A phenylalanine in a loop of the attachment protein from Acetobacteraceae is the landmark of this site, an aromatic ring with lysines and a glutamate nearby. This protein was the target for a ranked series of variants of a 116-residue nanobody. Every structure and every effect on binding was computed, not measured.

Target sequence: MATQDPVIYVVADGEKARFLRLEGPQLRTIASFDLHKGSNAETDVGSIKAPRENPHEQLKEHFTRDLAGHINKAAQNSDVEGILLVAPAQALHEIREHLDKPTSKKLFKTVVKDLVNTPDHDLLKHLDRPETGWPELASV

Starting nanobody: QLQLVESGGGLVQAGGSMRLSCAASGTIELRLPGWHRQAPGKQRELVAKIFFSKTTYDDSVKGRFTISRDNTKNTVYLQMNSLKVEDTAVYYCAAFDFQEGDRVYWGQGTQVTVSS

Structure prediction before any mutation:
């Protein structure tokens, strides 16, 4: 019987993100996004004209909005029952504002850290694990 | 602050069945609910836990006990079948709150006594 972890892990900041799944004892990146590599630069015609003085901050806002869209799409997968989201405070706030309701209901844990450059094999120790652990992080 | 109240315990004959309930004062869906038990002179031990659709059982209760939940009622259940004298213990409902620094909330416990 295949054991599939029900959680998708999202590690992000305002410029980069990785989606991970637990495979055996470690997380494995299954998708990545980077603002500076031109991965998804299409502008949303309905974007808000924010009174921001810094064009770099506007690009980061579009990145977190687009990322939230990818998270919403991933959450439509029935194999994804829960979402753990790791990001610095500002990015976390912005991502959460653009999650739809079904996705928000699956967001069971947030971790306020900047871990985007942390290798897959080192991520689990930074995720503020509960005292008893959750079922799929410590074993298969 | 989450409050957990167990009910359904009592005296039961060996081979019998009993269903424990744990009513939560708030949403249980995004928490890791579980049941623990403590027999006299022993440490509290995990009996069962449920995380989304995944259940975990102590080896001593597999096939006899079933954990389930009703998220609309914020209630967690433990169905106990084929009870043995060794199952005699105080049973505690527990839940993790992942959003409050992984805090564990405990109920007050309910006594289950299995007589031969």
């Amino acid at each position: 019987m295949a054991t599939q972890d029900p959680v998708i892990y999202v590690v992000a900041d305002g410029e980069k993100a990785r989606f991970l799944r637990l495979e055996g004892p470690q997380l494995r990146t299954i998708a990545s996004f980077d603002l500076h590599k031109g991965s998804n630069a299409e502008t949303d015609v309905g974007s808000i004209k924010a009174p921001r003085e810094n064009p770099h901050e506007q690009l980061k806002e579009h990145f977190t909005r687009d990322l939230a869209g990818h998270i919403n799409k991933a959450a439509q997968n029935s194999d994804v029952e829960g979402i753990l989201l790791v990001a610095p405070a500002q990015a976390l706030h912005e991502i959460r504002e653009h999650l739809d309701k079904p996705t928000s209901k699956k967001l069971f844990k947030t971790v306020v850290k900047d871990l985007v450059n942390t290798p897959d094999h080192d991520l689990l120790k930074h995720l503020d694990r509960p005292e008893t652990g959750w079922p799929e992080l410590a074993s298969v | 602050q989450l409050q957990l109240v167990e009910s359904g315990g009592g005296l039961v004959q060996a081979g019998g069945s009993m269903r424990l309930s744990c009513a939560a004062s708030g949403t249980i869906e995004l928490r890791l609910p579980g049941w623990h038990r403590q027999a006299p002179g022993k440490q509290r031990e995990l009996v069962a836990k449920i995380f989304f659709s995944k259940t975990t059982y102590d080896d001593s209760v597999k096939g006899r006990f079933t954990i389930s939940r009703d998220n609309t009622k914020n209630t967690v259940y433990l169905q106990m079948n084929s009870l043995k004298v060794e199952d005699t213990a105080v049973y505690y409902c527990a839940a993790f709150d992942f959003q409050e620094g992984d805090r564990v909330y405990w109920g007050q416990g309910t006594q289950v006594t299995v007589s031969s």

Numbering runs sequentially along each chain, not by an antibody scheme, and the landmark is target Phe108. Swapped residues always belong to the binder, and each trial was compared with the parent, the best design up to that point.

## Trial 1: Gln99 and Asp102

In CDR3, Gln99 to Met replaced a residue that grazed target Leu107 and Phe108, and Asp102 to Met replaced one salt-bridged to target Lys109. The pair was predicted to destabilize the complex severely. No reliable pose emerged, but methionine cannot form a salt bridge, so the lost charge was a plausible cause.

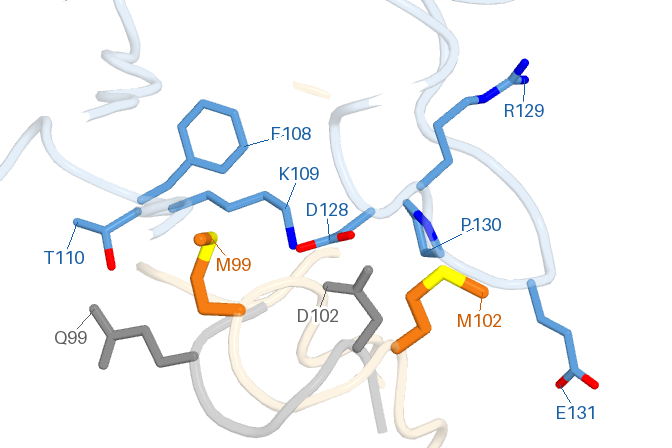
Gln99 to Met and Asp102 to Met on the parent's pose, with old side chains gray, new ones orange and target residues, including Phe108 and Lys109, blue. These views use one predicted model apiece and draw its polar contacts as dashes; some don't hold up in repeat predictions, and the text doesn't count them.

## Trial 2: Thr56, Phe98 and Asp102

The swaps were Thr56 to Met, Phe98 to Glu and Asp102 to Tyr. Thr56 had no persistent contact, while Phe98 lay against target Phe108 and Lys109, the partner of binder Asp102. In the computational screen, binding weakened greatly. The variant could not be placed with confidence, perhaps because CDR3 had surrendered both its aromatic packing and its existing salt bridge.

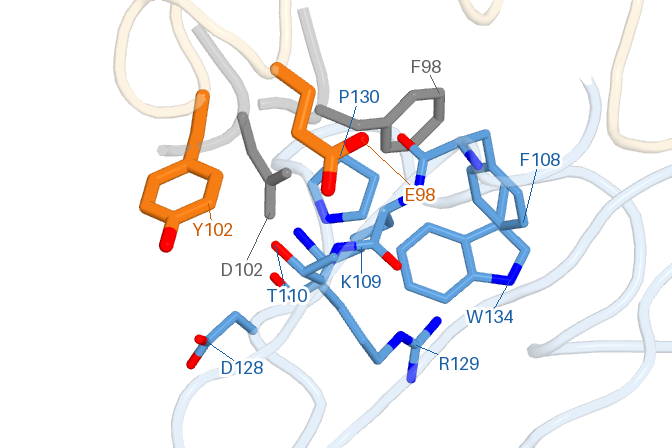
Asp102 to Tyr and Phe98 to Glu on the parent's pose, near target Phe108 and Lys109.

## Trial 3: Ser53, Phe96 and Gln99

Ser53 to Tyr came with Phe96 to Asn and Gln99 to Ile. Ser53, in CDR2, hydrogen-bonded to target Glu81 through both backbone and side chain; Phe96 only brushed target Gly133, and Gln99 target Leu107 and Phe108. The changes sharply decreased predicted affinity and left the pose uncertain. A tyrosine probably could not put its hydroxyl where the short serine had.

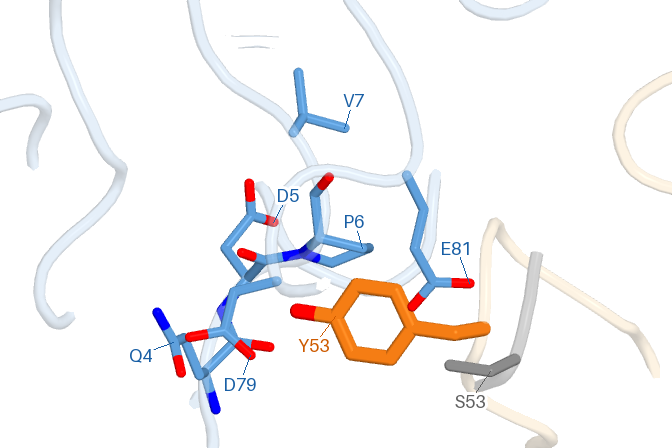
Ser53 to Tyr on the parent's pose, near target Pro6 and Glu81.

## Trial 4: Leu32, Phe52 and Ser53

This trial combined Leu32 to Tyr, Phe52 to Ile and Ser53 to Phe. Leu32, in CDR1, rested on target Trp134 and Pro135, and Phe52 on target Glu81, Gly82 and Phe108, beside the serine's hydrogen bonds. Per the model, recognition was badly impaired. There was no dependable pose to inspect, though phenylalanine at 53 has no hydroxyl to offer the glutamate.

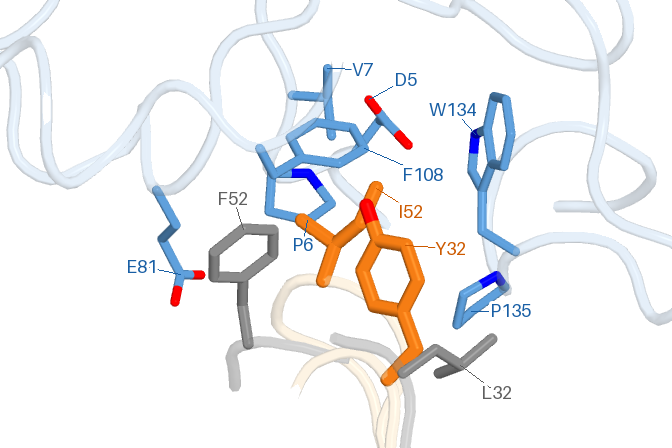
Phe52 to Ile and Leu32 to Tyr on the parent's pose, with target Glu81, Phe108 and Trp134.

## Trial 5: Leu30 and Leu32

Leu30 to Trp and Leu32 to Gln altered two CDR1 leucines, the first touching target Lys105 and Phe108, the second target Trp134 and Pro135. Modelled binding dropped, and the pose was unresolved. Either bulk at 30 or a polar amide against the target's tryptophan could have been responsible.

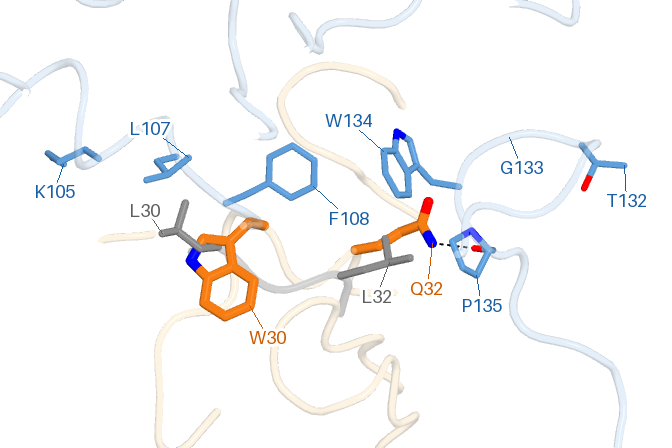
Leu32 to Gln and Leu30 to Trp, with target Lys105, Phe108 and Trp134.

## Trial 6: Ser53 and Phe98

Ser53 to Arg and Phe98 to Leu changed the serine bonded to target Glu81 and the ring against target Phe108 and Lys109. The predicted outcome was a less stable complex, with no trustworthy pose. Arginine complements glutamate in charge but may have been too long here, and leucine lacks a flat aromatic face.

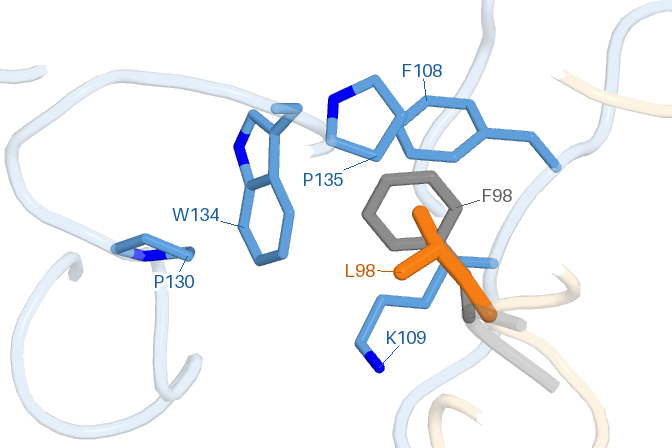
Phe98 to Leu, with target Phe108, Lys109 and Pro130.

## Trial 7: Phe51 and Phe52

Phe51 to Ile and Phe52 to Gly removed adjacent CDR2 rings. Phe51 had covered target Pro6, Val7, Phe108 and Trp134, and Phe52 target Glu81, Gly82 and Phe108. The screen predicted much weaker binding. No clear pose formed, probably because so much nonpolar surface was gone, and glycine may also have loosened the loop.

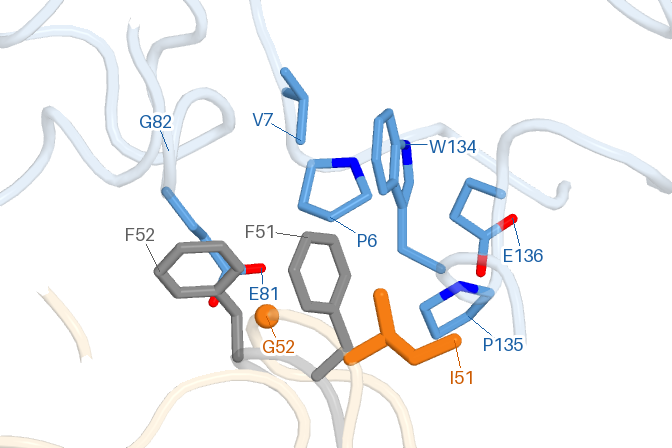
Phe51 to Ile and Phe52 to Gly on the parent's pose, near target Pro6, Val7 and Glu81.

## Trial 8: Leu30 and Phe96

Leu30 to Lys and Phe96 to Arg introduced two positive charges. Leu30 had leaned on target Lys105 and Phe108, while Phe96 scarcely reached target Gly133. Together the swaps increased predicted affinity, and this variant became the parent.

Lys30 kept the leucine's packing, extended it to target Leu107, and hydrogen-bonded to the backbone of target Ser104 and Leu107. Lysine suits such a spot because its hydrocarbon stem can pack while its amine reaches carbonyls. Arg96 bonded to the backbone of target Gly133 and lay on target Trp134, although close to the like charge of target Lys109. The added contacts presumably outweighed that repulsion.

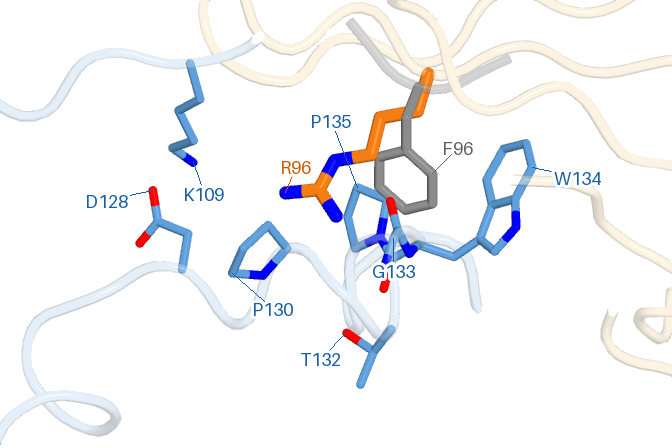
Phe96 to Arg, with target Lys109, Gly133 and Trp134.

## Trial 9: Pro33, Phe52 and Arg96

Next came Pro33 to Met, Phe52 to Tyr and Arg96 to Val. Pro33 skimmed target Trp134, Phe52 sat on target Glu81, Gly82 and Phe108, and Arg96 held the contacts just described. Per the model, recognition was greatly enhanced, and all three were carried forward.

Met33 made no lasting contact, Tyr52 added target Pro6, and Val96 merely grazed target Pro135. Binder Lys30 lost its bond to target Ser104. These contacts hardly explain so large a gain; relief of the repulsion with target Lys109, or a CDR1 freed from proline, may have contributed.

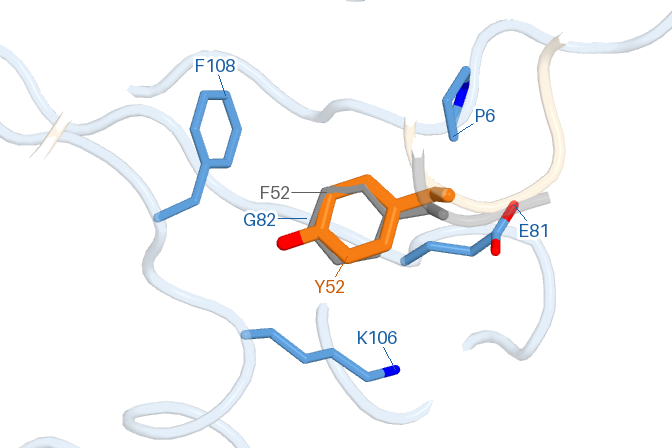
Phe52 to Tyr, with target Pro6, Glu81 and Phe108.

## Trial 10: Lys54 and Phe98

Lys54 to Phe was paired with Phe98 to Gln. In this parent, Lys54 formed a salt bridge with target Asp5 and touched target Pro6, while Phe98 met target Phe108, Lys109 and Pro130. Computed binding fell steeply, and no convincing pose remained. Losing a charge pair in CDR2 and a ring in CDR3 probably undermined both loops.

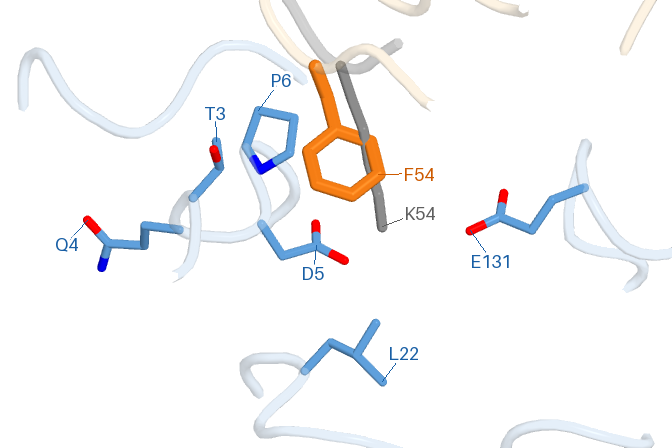
Lys54 to Phe, with target Asp5 and Pro6.

## Trial 11: Leu32 and Phe98

Leu32 to Phe put a ring at the contact with target Trp134 and Pro135, and Phe98 to Ile took one from target Phe108, Lys109 and Pro130. The modelled complex was strongly destabilized.

Phe32 traded target Pro135 for Gly133, and Ile98 no longer reached target Pro130. Binder Lys30 exchanged packing on target Lys105 for a bond to its backbone, and binder Val104 picked up target Leu137. Both new side chains were still hydrophobic, which suggests that shape mattered.

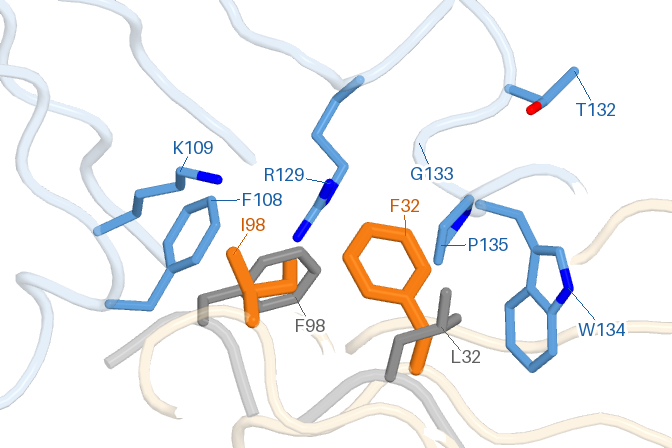
Phe98 to Ile and Leu32 to Phe, with target Phe108, Lys109 and Trp134.

## Trial 12: Tyr52 and Ala94

Tyr52 to Phe removed a hydroxyl from the ring on target Pro6, Glu81, Gly82 and Phe108, and Ala94 to Asp changed a CDR3 residue with no regular contact. The screen predicted stronger binding, making this the new parent.

Phe52 kept the same partners and Asp94 just reached target Thr132, but the pose shifted. The binder's framework His36 now met target Thr132, its Val104 met target Glu131, and its Lys30 bonded to the backbone of target Lys105. The gain may have come from this reseating, which cannot be assigned to either swap alone.

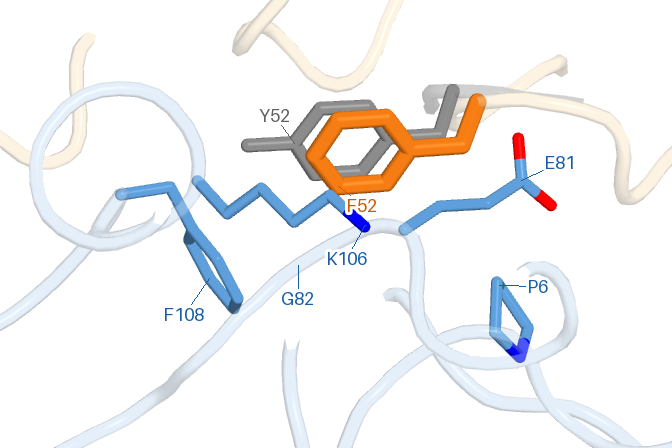
Tyr52 to Phe, with target Pro6, Glu81 and Phe108.

## Trial 13: Phe98 and Asp102

Phe98 to Trp enlarged the ring on target Phe108 and Lys109. Asp102 to Val replaced a residue that bridged to that lysine and now also lay along target Asp128, Arg129 and Pro130. Predicted affinity decreased greatly.

Trp98 added target Arg129 and Pro130 and a backbone hydrogen bond with target Lys109, but Val102 retained only target Asp128. The pose moved, parting binder His36 from target Thr132 and binder Val104 from target Glu131, and breaking a bond from binder Gln99 to the backbone of target Phe108. The larger ring's contacts apparently could not repay these losses and the missing salt bridge.

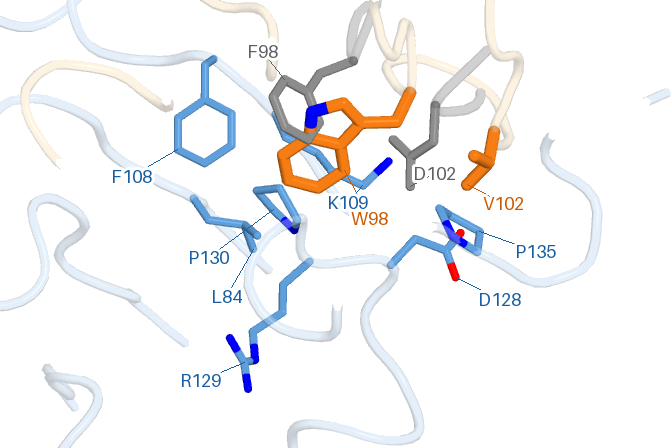
Phe98 to Trp and Asp102 to Val, with target Phe108, Lys109 and Asp128.

## Trial 14: Lys30 and Asp102

Lys30 to Gly removed a side chain that bonded to the backbone of target Lys105 and Leu107 and lay against target Phe108, while Asp102 to Thr removed the charge facing target Lys109. Per the model, recognition was severely impaired.

Gly30 only brushed target Phe108, and Thr102 target Leu137. In a shifted pose, binder Lys49 gained target Pro135 and binder Phe98 gained target Leu137, but binder His36, Lys54 and Val96 lost their packing on target Thr132, Pro6 and Pro130, respectively. The likely cost was releasing two polar anchors at once.

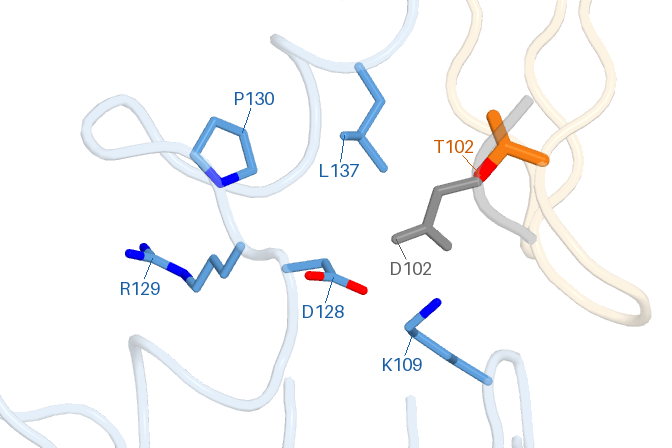
Asp102 to Thr, with target Lys109, Asp128 and Leu137.

## Trial 15: Lys49 and Thr56

Lys49 to His and Thr56 to Ile both lay in CDR2, where Lys49 hydrogen-bonded to the backbone of target Thr132 and Thr56 had no steady partner. Binding dropped in the prediction.

His49 touched target Thr132 without that bond, Ile56 skimmed target Leu137, and binder Trp106 lost its hydrogen bond to target Glu131. Histidine was perhaps too short to stand in for lysine.

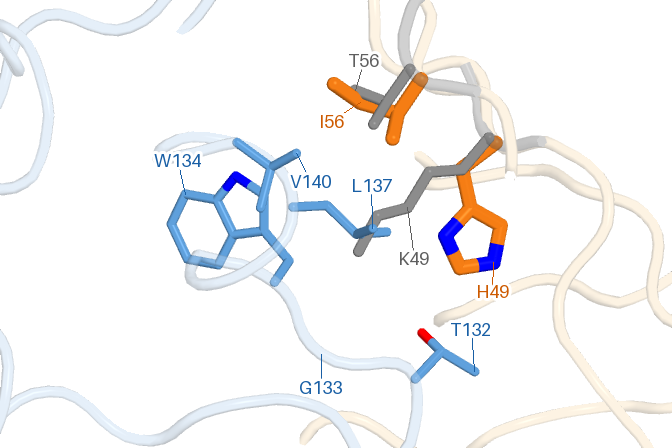
Lys49 to His and Thr56 to Ile, with target Thr132 and Leu137.

## Trial 16: Phe98 and Asp102

Phe98 to Leu kept a hydrophobe at the contact with target Phe108 and Lys109, and Asp102 to Glu kept the charge that paired with that lysine. The computed complex was far less stable.

Glu102 made only glancing contacts and no salt bridge. Leu98 lay on target Phe108, Pro130 and Trp134, with a backbone bond to target Lys109. As the pose shifted, binder Gln99 moved its hydrogen bonding from target Phe108 to Thr110, and binder His36 and Val96 lost their packing. Charge alone seemed insufficient: the extra methylene may have misplaced the carboxylate, though the lost ring could equally have been responsible.

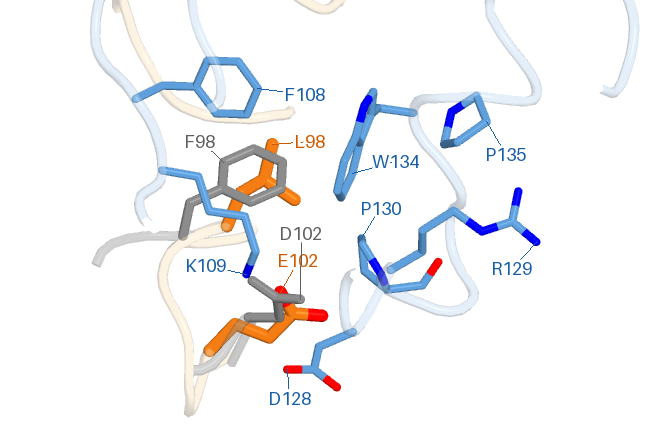
Asp102 to Glu and Phe98 to Leu, with target Phe108, Lys109 and Pro130.

## What this target wants

The best design came from trial 12 and was predicted to bind far better than the start. It carried Leu30 to Lys, Pro33 to Met, Ala94 to Asp and Phe96 to Val.

Final nanobody: QLQLVESGGGLVQAGGSMRLSCAASGTIEKRLMGWHRQAPGKQRELVAKIFFSKTTYDDSVKGRFTISRDNTKNTVYLQMNSLKVEDTAVYYCDAVDFQEGDRVYWGQGTQVTVSS

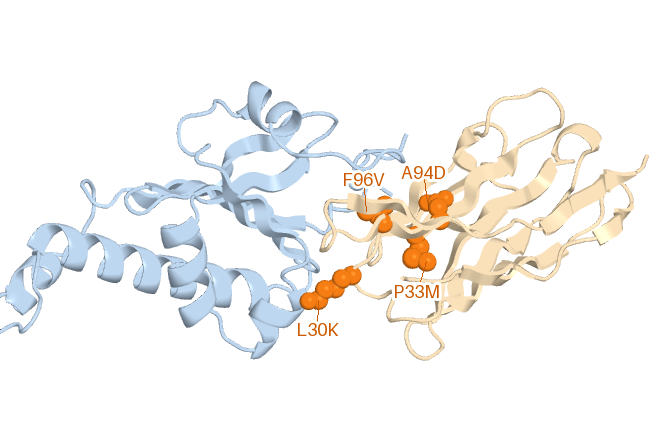
The whole final complex, with the target pale blue, the binder pale orange and side chains that differ from the start as orange spheres.

In this confidently modelled interface, binder Phe51, Phe52 and Phe98 gathered around target Phe108. The predictions favored keeping those rings, with tyrosine also accommodated at 52. Around them they favored polar side chains of the appropriate reach: Ser53 for target Glu81, Asp102 for target Lys109, and Lys30 and Lys49 for the target's backbone. Binder Lys54 lay on target Pro6 and a small, neutral Val96 on target Pro130, while binder His36, Val104 and Trp106 held the target's loop at Glu131 and Thr132.

The predictions disfavored variants that stripped the CDR2 rings, put bulk at 53, or replaced Leu32, Phe98 or Asp102, even with similar residues. Because every trial combined swaps, these preferences are inferences from groups of changes, best supported at 98 and 102, where many different replacements all accompanied weaker predicted binding.